Student: The surface this binder covers is part helix, part loop, and rich in arginine. It belongs to a protein-tyrosine-phosphatase from Microbacteriaceae, and the binder is an 81-residue minibinder. Here are the two sequences I'm starting from.

Target: MTARILIVCTGNICRSPLGEQLLRENLRNAGIDAVVTSAGTHAMTGSAMTPEAAALSTQYGASNTEHVARQLTEKLIADADLVLAATRDHRRDVVTLLPKATRYTFTLNQFARLVAPAKAEDFAADTSRADAQTGLDFPAFVASVASTRGLHPSPNPPTLDDVEDPYRQPAAVYDRAAAAINASVTTITAALIAAGA

Starting binder: GSNMTPEELAASRAAARKLVRAVNRGKYTKDEELKAVLKILEKAKKTDKDADEDYLFALELGAERARERIEENKKKKAKAQ

Computed backbone of the complex, before any changes:
Amino acid sequence: MTARILIVCTGNICRSPLGEQLLRENLRNAGIDAVVTSAGTHAMTGSAMTPEAAALSTQYGASNTEHVARQLTEKLIADADLVLAATRDHRRDVVTLLPKATRYTFTLNQFARLVAPAKAEDFAADTSRADAQTGLDFPAFVASVASTRGLHPSPNPPTLDDVEDPYRQPAAVYDRAAAAINASVTTITAALIAAGA
Amino acid sequence: GSNMTPEELAASRAAARKLVRAVNRGKYTKDEELKAVLKILEKAKKTDKDADEDYLFALELGAERARERIEENKKKKAKAQ
């Protein structure tokens, strides 16, 4: 089954297209069948990635930097198996547009945290795997991750689940945002490999 | 509930999380059990509005699972008759 992943930020020119390109490349390298796209809650529709974000995408090994910013819609959310928001505010915006999506909408950093190996005991207790199948049931995997959300205390401070907004900020802010995105993408990819994607 | 001490609130939330874990594991199969669990989780969500967003999410998801199981039981009874 093709995993359908939507990444969301505000303008769709920095964080979400960078996350899109890095996740797509990581999943492709792992042989995981996925469609990764992005959108903005208040998109700069028609714009390319900022030069800084495009350069960072290349620096982290993505091979396709072509991008056209687009507005987040209810249909884009409904068509996704997983929505990864750059921040908790963006996560809230997604759920406001489509309340039923709360079951498959997380922040990028939150989802990475929930799939990390230290949380595996919660998965095993609550998830009946169809492991006799020849592949990962991606929607079922996402549902199993959702079942662990809130069973442990949230990060302190809660902003640890947010990716910094680098737009019109110095290079150091871009570097931190990109490093956080890459770390989360790497963790998510490793978890999908381990789950038999 | 806003009058609880921090320790009482922590204990209440821990008990609710334990109940959600039990629902996730499929512990409750009978309609009367599921309805009782559902009432507890819905009350906890309503009375603890200032709780962490992820905690409130866990309560809602657990309640949703209990509702789904009640509906599945209804379908099984209808099919068997």
């Amino acid at each position: 089954m093709t995993a359908r992943i939507l990444i969301v930020c505000t303008g769709n020119i920095c964080r979400s297209p960078l996350g899109e390109q890095l996740l797509r490349e990581n999943l492709r390298n792992a042989g995981i069948d996925a469609v990764v796209t992005s959108a903005g809650t208040h998109a700069m529709t028609g714009s390319a990635m900022t030069p800084e974000a495009a350069a960072l995408s290349t620096q982290y090994g993505a091979s396709n930097t072509e991008h056209v910013a687009r507005q987040l819609t209810e249909k884009l959310i409904a068509d996704a198996d997983l929505v990864l928001a750059a921040t908790r505010d963006h996560r809230r915006d997604v759920v406001t547009l489509l309340p039923k999506a709360t079951r498959y909408t997380f922040t990028l950093n939150q989802f990475a945290r929930l799939v990390a190996p230290a949380k595996a005991e919660d998965f095993a207790a609550d998830t009946s795997r169809a492991d006799a199948q020849t592949g990962l049931d991606f929607p079922a995997f996402v549902a199993s991750v959702a079942s662990t959300r809130g069973l442990h205390p949230s990060p302190n401070p809660p902003t640890l689940d947010d990716v910094e907004d680098p737009y019109r900020q110095p290079a150091a802010v871009y570097d931190r945002a990109a490093a956080a995105i890459n770390a989360s993408v790497t963790t998510i990819t490793a978890a999908l490999i381990a789950a038999g994607a | 509930g806003s009058n609880m001490t921090p320790e009482e609130l922590a204990a209440s939330r821990a008990a609710a999380r334990k109940l959600v874990r039990a629902v996730n594991r499929g512990k409750y199969t009978k309609d009367e059990e599921l309805k009782a669990v559902l009432k507890i989780l819905e009350k906890a969500k309503k009375t603890d509005k200032d709780a962490d967003e992820d905690y409130l999410f866990a309560l809602e998801l657990g309640a949703e699972r209990a509702r789904e199981r009640i509906e599945e039981n209804k379908k099984k009874k209808a099919k068997a008759q």

What holds them together?

Tutor: Two binder helices and a loop. On helix 1, Arg17, Val20 and Arg21 meet the target's Leu151, and Asn24 bonds to the backbone of its Ser147. On helix 3, Glu53 and Asp54 face the target's Arg91 and Arg149, Phe57 and Leu61 pack around its Ala146, and Glu64 and Glu68 pair with its Arg103. Remember that structures and outcomes alike are computed from modelled interfaces, not measured, so nobody knows whether any of these designs really binds.

Student: The starting design is the template, then. The first mutant has arginine 25 to leucine, aspartate 52 to glutamine and arginine 65 to glutamine. Arg25 only grazes the target's Ala125, Asp52 hydrogen-bonds to its Ser154, and Arg65 has no steady contact. Which better describes this mutant: a stronger predicted binder than the template, or a weaker one?

Tutor: A weaker one, by prediction, so the template stays. Leu25 now packs against the target's Ala124, and Gln52 keeps the bond to Ser154. However, Glu53 loses its salt bridge with the target's Arg149. Perhaps removing the charge at position 52 loosens the acidic cluster that faces those arginines, though three substitutions came together.

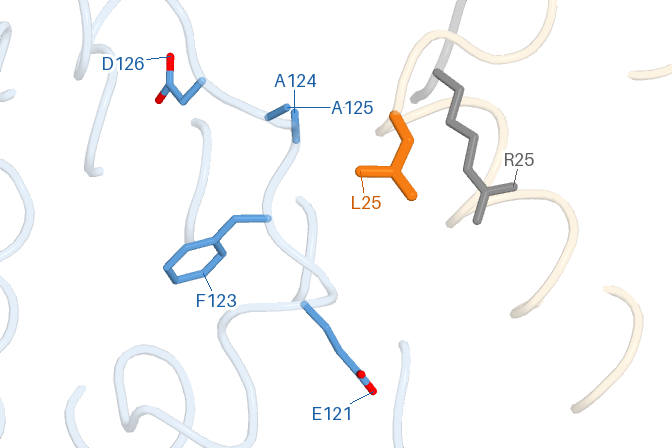
Arginine 25 to leucine, with the old side chain in gray, the new one in orange and target residues including Ala124 and Ala125 in blue. The close-ups each come from a single predicted structure, whose polar contacts are dashed; the discussion ignores those that don't recur across predictions.

Student: Next, asparagine 24 to glutamine with tyrosine 55 to threonine. Asn24 bonds to the backbone of the target's Ser147, and Tyr55 lightly touches its Gly150. Were the binder to carry both, how would it be expected to fare relative to the template?

Tutor: Likely much worse, so neither is kept. Gln24 still makes the Ser147 bond, while Thr55 touches nothing steadily. Arg21 also loses its bond to the backbone of the target's Leu151, and Glu53 its bridge to Arg149. Threonine is much smaller than tyrosine, so lost bulk may contribute, but this pair alone can't tell us which substitution hurts.

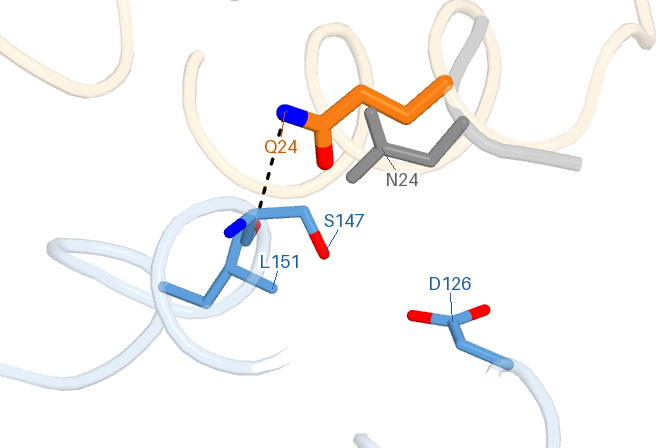
Asparagine 24 to glutamine, beside the target's Ser147 and Leu151.

Student: Now arginine 21 to tyrosine and leucine 61 to valine. Arg21 bonds to the backbone of the target's Leu151 and packs against that residue; Leu61 packs on its Ala146 and Ser147. What is the expected binding outcome?

Tutor: Probably strongly diminished binding, and the template stands. The model doesn't settle on a reliable placement for this mutant, so there are no new contacts to read. One plausible reason is that valine is shorter than leucine and fills less space by Ala146, but the tyrosine could equally be at fault.

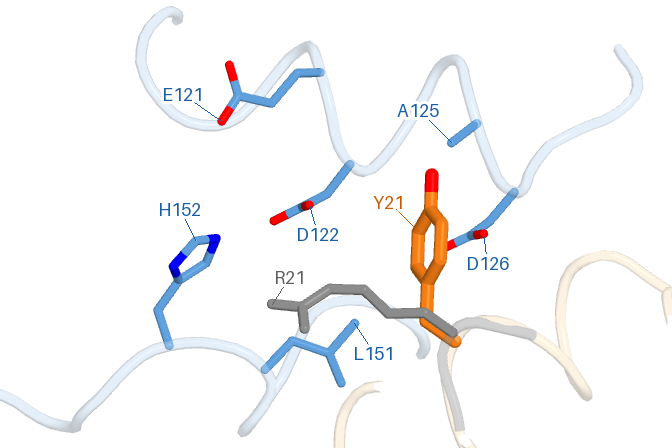
Arginine 21 to tyrosine, laid onto the earlier design's pose near the target's Leu151 and His152.

Student: Then aspartate 54 to histidine and phenylalanine 57 to tyrosine. Asp54 has salt bridges with the target's Arg91 and Arg149 and hydrogen bonds to its Gln110 and Ser154, although it also sits near the like-charged Asp161. Phe57 packs among the target's Thr102, Arg103, Ala146 and Arg149. True or false: this mutant would boost the binder's predicted affinity?

Tutor: False; predicted affinity goes down, and by a lot. The template is unchanged. Again no trustworthy pose emerges. Histidine lacks aspartate's negative charge, so it probably can't replace the pairing with two arginines. The effect of tyrosine's added hydroxyl isn't separated from that.

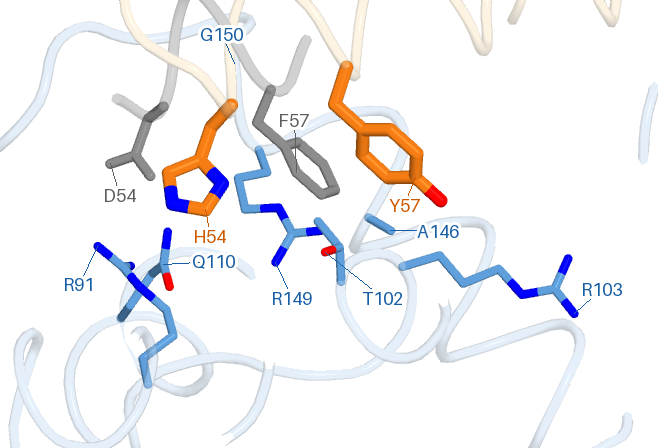
Aspartate 54 to histidine and phenylalanine 57 to tyrosine, among the target's Arg91, Gln110, Ala146 and Arg149.

Student: My supervisor asked me to check valine 20 to leucine with phenylalanine 57 to isoleucine. Val20 packs on the target's Leu151, and Phe57 sits in the pocket we just described. Is this version predicted to be a better binder than the template?

Tutor: No, it's predicted to be a poorer one, so the original residues remain. Leu20 still packs on the target's Leu151, but Ile57 keeps only Thr102 and Arg149, losing Arg103 and Ala146. Isoleucine is smaller than phenylalanine and has no aromatic ring, which probably leaves that pocket less well filled.

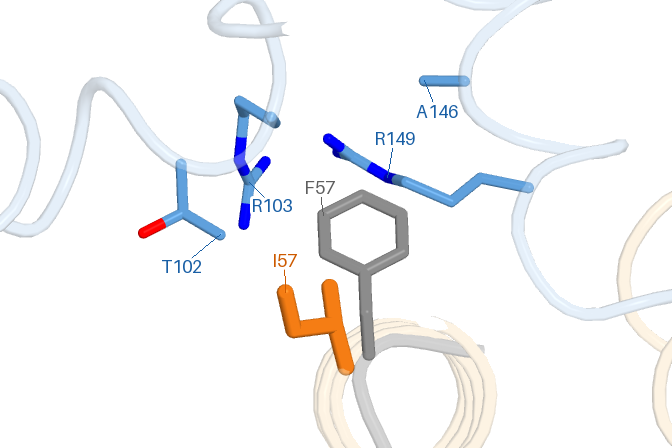
Phenylalanine 57 to isoleucine, beside the target's Thr102, Arg103, Ala146 and Arg149.

Student: The next mutant combines arginine 17 to leucine, leucine 61 to methionine and glutamate 64 to lysine. Arg17 bonds to the backbone of the target's Gly150 and packs on Leu151, Leu61 packs on Ala146 and Ser147, and Glu64 pairs with Arg103. Is it a stronger predicted binder than the template, or a weaker one?

Tutor: A much weaker one, as modelled. The template stays, and the pose is too uncertain to give contacts. The likeliest problem is charge: Lys64 would put a positive group where the template offers a negative one to the target's Arg103. Leu17 also can't make arginine's hydrogen bond, so the blame may be shared.

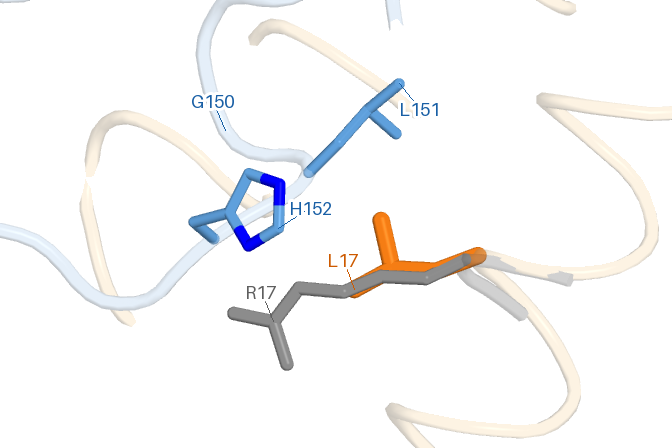
Arginine 17 to leucine, laid onto the earlier design's pose by the target's Gly150, Leu151 and His152.

Student: What about glutamate 53 to glutamine and leucine 61 to tyrosine? Glu53 bridges the target's Arg91, Arg92 and Arg149, and Leu61 has its usual place by Ala146 and Ser147. How would this mutant be expected to fare against the template?

Tutor: Likely far worse, so we keep the template. The whole binder shifts. Tyr61 finds the target's Arg129, Ala143, Ser144 and Ser147, and Arg25 gains a salt bridge with its Asp122. Yet Gln53 holds nothing steadily, and Asn24 and Asp52 lose their hydrogen bonds. Neutral glutamine can't form salt bridges, which probably matters, as may tyrosine's bulk.

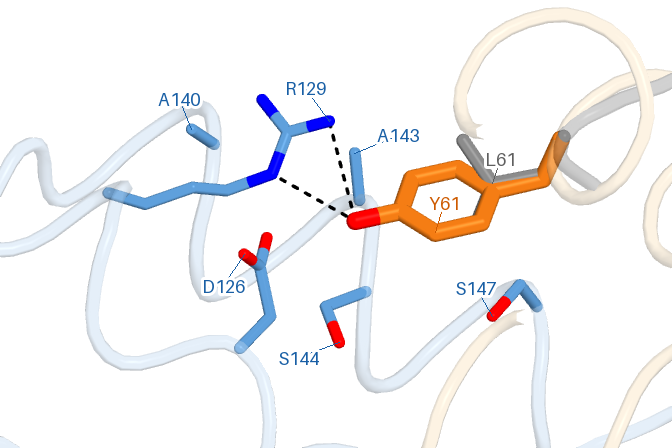
Leucine 61 to tyrosine, with the old binder laid onto the new pose near the target's Arg129, Ala143 and Ser147.

Student: Then aspartate 52 to methionine and glutamate 53 to methionine. Asp52 bonds to the target's Ser154, and Glu53 bridges its three arginines. What is the expected binding outcome?

Tutor: Probably greatly diminished binding, with the template retained. The model gives no dependable pose. Two neutral, greasy side chains replace two acids facing a positively charged surface, so lost charge pairing is the natural inference.

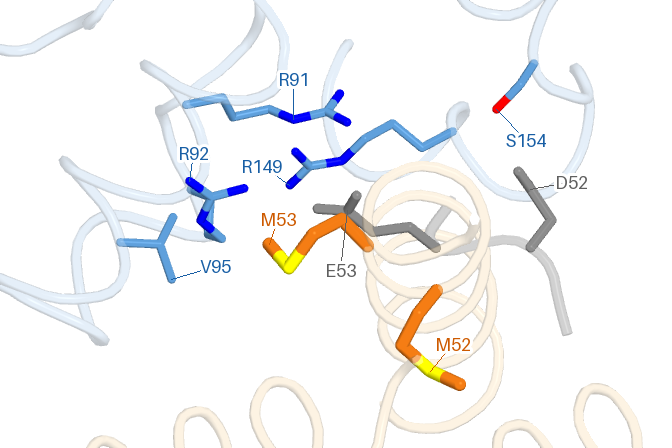
Aspartate 52 and glutamate 53, both to methionine, near the target's Arg91, Arg92, Arg149 and Ser154.

Student: Now serine 12 to tyrosine and leucine 61 to asparagine. Ser12 has no steady contact, and Leu61 packs on the target's Ala146 and Ser147. True or false: this would boost the predicted affinity?

Tutor: True, predicted affinity goes up, and this mutant becomes the new template. Tyr12 still touches nothing steadily, and Asn61 only brushes Ala146 and Ser147. Meanwhile Arg17 additionally packs on the target's Pro153. The contacts don't really explain the gain, nor say which substitution brings it.

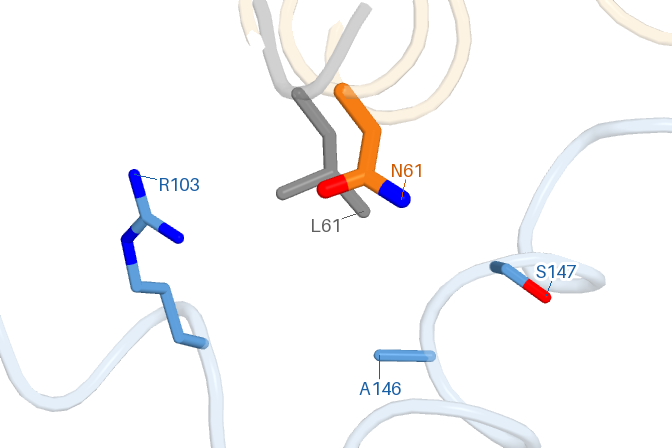
Leucine 61 to asparagine, beside the target's Arg103, Ala146 and Ser147.

Student: From that template, my supervisor wants a check on arginine 17 to lysine, aspartate 54 to leucine and asparagine 61 to isoleucine. Arg17 bonds to Gly150's backbone and packs on the target's Leu151, His152 and Pro153; Asp54 pairs with Arg91 and Arg149; Asn61 makes light contact. Is this predicted to be the better binder?

Tutor: No, it's predicted to be a far poorer one, and the Tyr12, Asn61 template stands. No reliable pose comes out. Leucine at 54 can't pair with the target's arginines, which is probably a large part of it, although the three substitutions aren't separated.

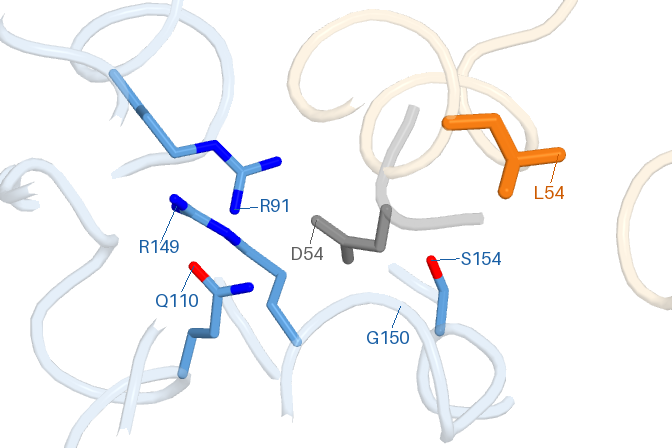
Aspartate 54 to leucine, near the target's Arg91, Gln110, Arg149 and Ser154.

Student: Next, arginine 25 to lysine and asparagine 61 to methionine. Arg25 only skims the target's Glu121, and Asn61 only brushes Ala146 and Ser147. A stronger predicted binder than the template, or a weaker one?

Tutor: Neither; it is predicted to bind about equally, so the template isn't replaced. Lys25 has no steady contact, and Met61 lightly meets the target's Arg103 instead. Weak contacts give way to other weak contacts, which may be why little changes.

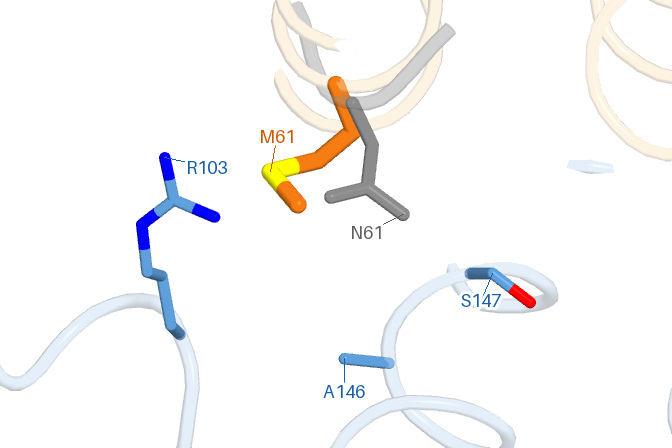
Asparagine 61 to methionine, beside the target's Arg103, Ala146 and Ser147.

Student: Here asparagine 24 to glutamine returns, this time with alanine 10 to glutamate. Ala10 touches nothing steadily, and Asn24 bonds to the backbone of the target's Ser147. How would this mutant be expected to fare?

Tutor: Likely better than the template, so both substitutions are carried forward. Gln24 keeps the Ser147 bond, and Glu10 stays out of contact. Asn61, unchanged, now bonds to the target's Arg103 and to the backbone of Ala146. Those added polar contacts may help. The result also suggests that threonine 55 was the likelier trouble in the earlier glutamine 24 mutant, though the templates differ.

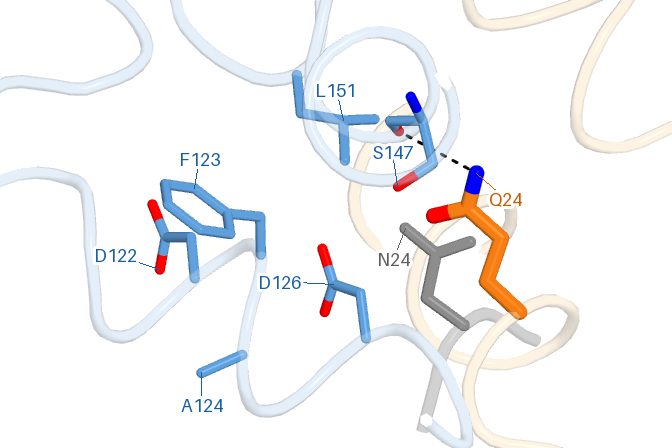
Asparagine 24 to glutamine, near the target's Asp122, Ser147 and Leu151.

Student: Arginine 17 to histidine, then, with aspartate 54 to glutamate. Arg17 holds Gly150's backbone and packs along the target's loop to Pro153; Asp54 pairs with Arg91 and Arg149 and bonds to Gln110. What is the expected outcome?

Tutor: Probably severely diminished binding, and the template remains. The pose can't be trusted. Glutamate keeps the charge but is longer, so the fit there may be tight; histidine is shorter than arginine and may not reach as far. The pair leaves the cause open.

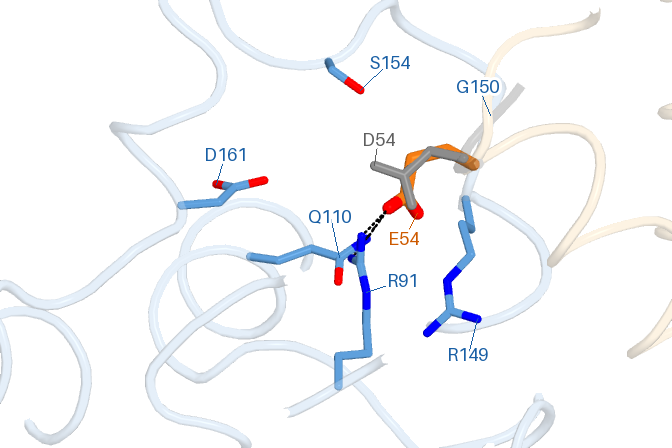
Aspartate 54 to glutamate, among the target's Arg91, Gln110, Arg149 and Asp161.

Student: Now three together: valine 20 to leucine, glutamate 53 to phenylalanine and phenylalanine 57 to leucine. Val20 packs on the target's Leu151, Glu53 bridges Arg91 and Arg92, and Phe57 packs on Thr102, Ala146 and Arg149. True or false: predicted affinity rises?

Tutor: False; predicted affinity falls sharply, and the template is kept. There's no dependable pose to inspect. Phe53 has no charge to offer the target's arginines, and Leu57 has no aromatic ring, so both changes plausibly cost something.

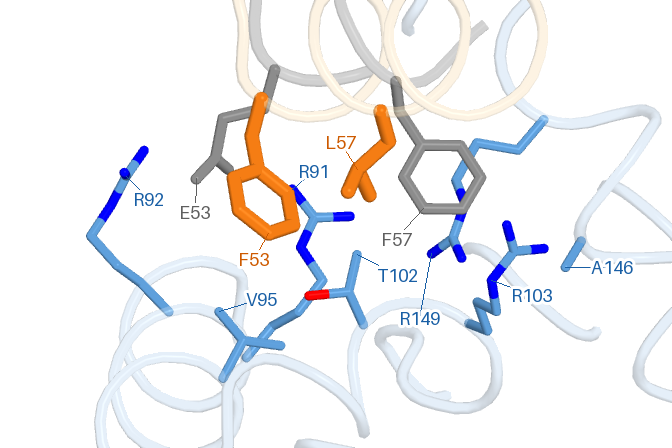
Glutamate 53 to phenylalanine and phenylalanine 57 to leucine, near the target's Arg91, Arg92, Thr102 and Ala146.

Student: My supervisor also asks about aspartate 52 to glutamate with phenylalanine 57 to leucine. Asp52 bonds to the target's Ser154, and Phe57 fills the same pocket as before. Is it predicted to beat the template?

Tutor: No, it's predicted to be a much poorer binder, so neither substitution stays. Once more the pose is unreliable. Charge is preserved at 52, so the smaller, non-aromatic Leu57 is a reasonable suspect, but glutamate's extra length isn't ruled out.

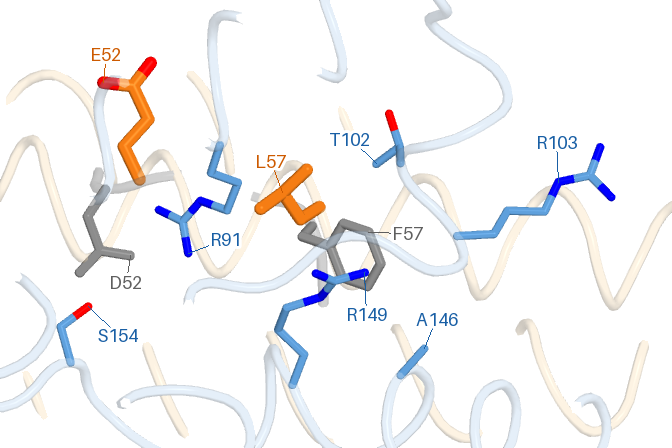
Aspartate 52 to glutamate and phenylalanine 57 to leucine, near the target's Thr102, Ala146, Arg149 and Ser154.

Student: Next, arginine 21 to methionine, alanine 63 to isoleucine and lysine 79 to glutamate. Arg21 bonds to the backbone of the target's Leu151 and packs on that residue; the other two have no steady contact. Stronger or weaker than the template, by prediction?

Tutor: Stronger, so all three join the template. Met21 gives up the hydrogen bond but still packs on the target's Leu151, while Ile63 and Glu79 remain out of contact. Methionine's flexible, greasy chain plausibly suits leucine, but the contacts alone don't account for the improvement.

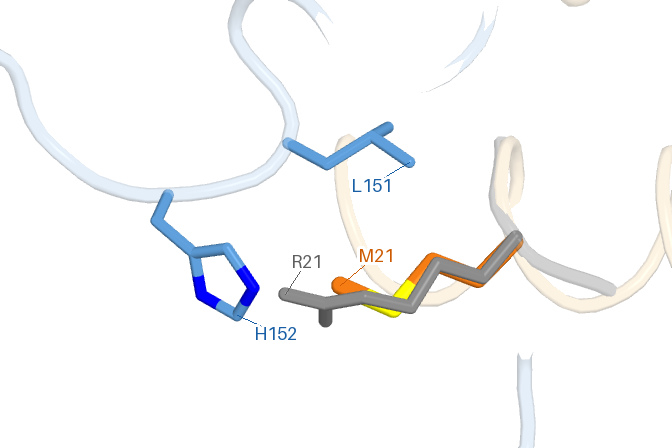
Arginine 21 to methionine, beside the target's Leu151 and His152.

Student: Then arginine 17 to threonine, glutamine 24 to leucine and aspartate 54 to glutamate. Arg17 and Asp54 have the contacts we've seen, and Gln24 bonds to Ser147's backbone. How would this mutant be expected to fare?

Tutor: Likely far worse, leaving the template as it is. The pose shifts. Thr17 reaches only the target's Gly150, Leu24 packs on Ser147 without the bond, and Glu54 keeps Arg91 but loses Arg149. Val20 also leaves Leu151. Shorter or nonpolar side chains probably can't hold the same polar contacts, though no single change can be blamed.

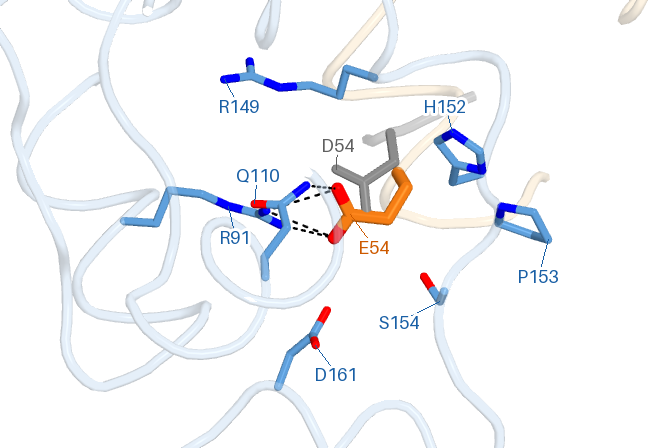
Aspartate 54 to glutamate, near the target's Arg91, Gln110, Arg149 and Pro153.

Student: And arginine 25 to lysine with leucine 38 to isoleucine? Neither original residue has a steady contact. What is the expected outcome?

Tutor: Probably unchanged binding, so the template stays. Neither new residue makes steady contact either. Both swaps are conservative and away from the interface, which fits the result.

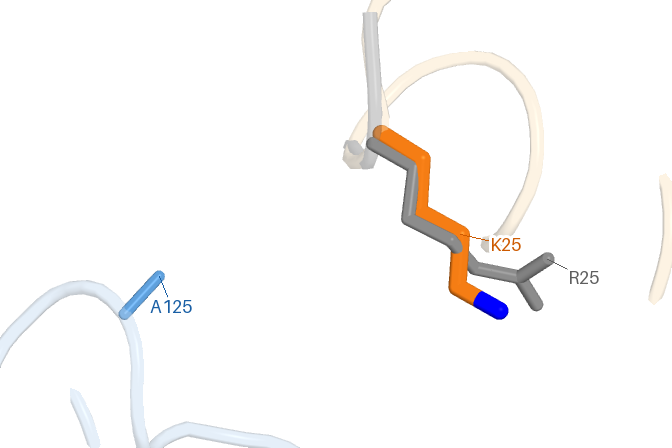
Arginine 25 to lysine, near the target's Ala125.

Student: So which design finishes as the overall best?

Tutor: The current template, with Glu10, Tyr12, Met21, Gln24, Asn61, Ile63 and Glu79. It is predicted to be far better than the starting design.

Final binder: GSNMTPEELEAYRAAARKLVMAVQRGKYTKDEELKAVLKILEKAKKTDKDADEDYLFALENGIERARERIEENKKKKAEAQ

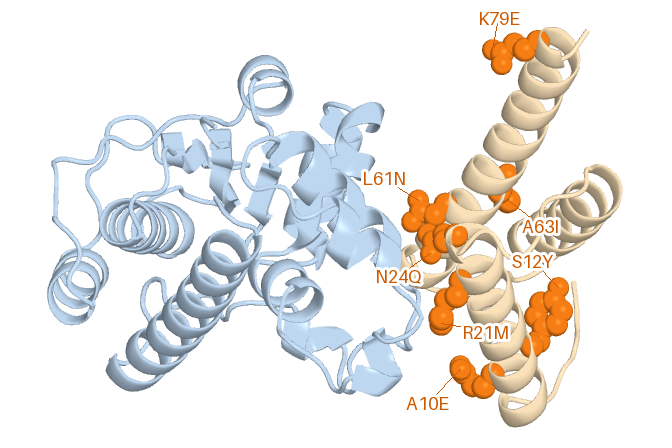
The whole final complex, with the target in pale blue, the binder in pale orange and the side chains that differ from the start as orange spheres.

Student: What does this target want from a binder?

Tutor: Above all, the predictions favor acids facing its arginines. Keep Glu53 for Arg91 and Arg92, and Asp54 for Arg91 and Arg149; neutral replacements at either position appear only in losing mutants, as does glutamate at 54. Keep Asp52 near Ser154 too. Keep phenylalanine at 57, by Thr102 and Ala146, since tyrosine, isoleucine and leucine all come with losses.

On helix 1, arginine at 17 looks best for Gly150 and the loop beyond it, and a polar side chain at 24 for Ser147's backbone. A greasy residue at 20 and methionine at 21 suit Leu151. Position 61 favors asparagine, with methionine about level in one mutant; avoid tyrosine there. Don't put a positive charge at 64, near Arg103. Most of these substitutions came in company, so treat each lesson as a lean, not a proof.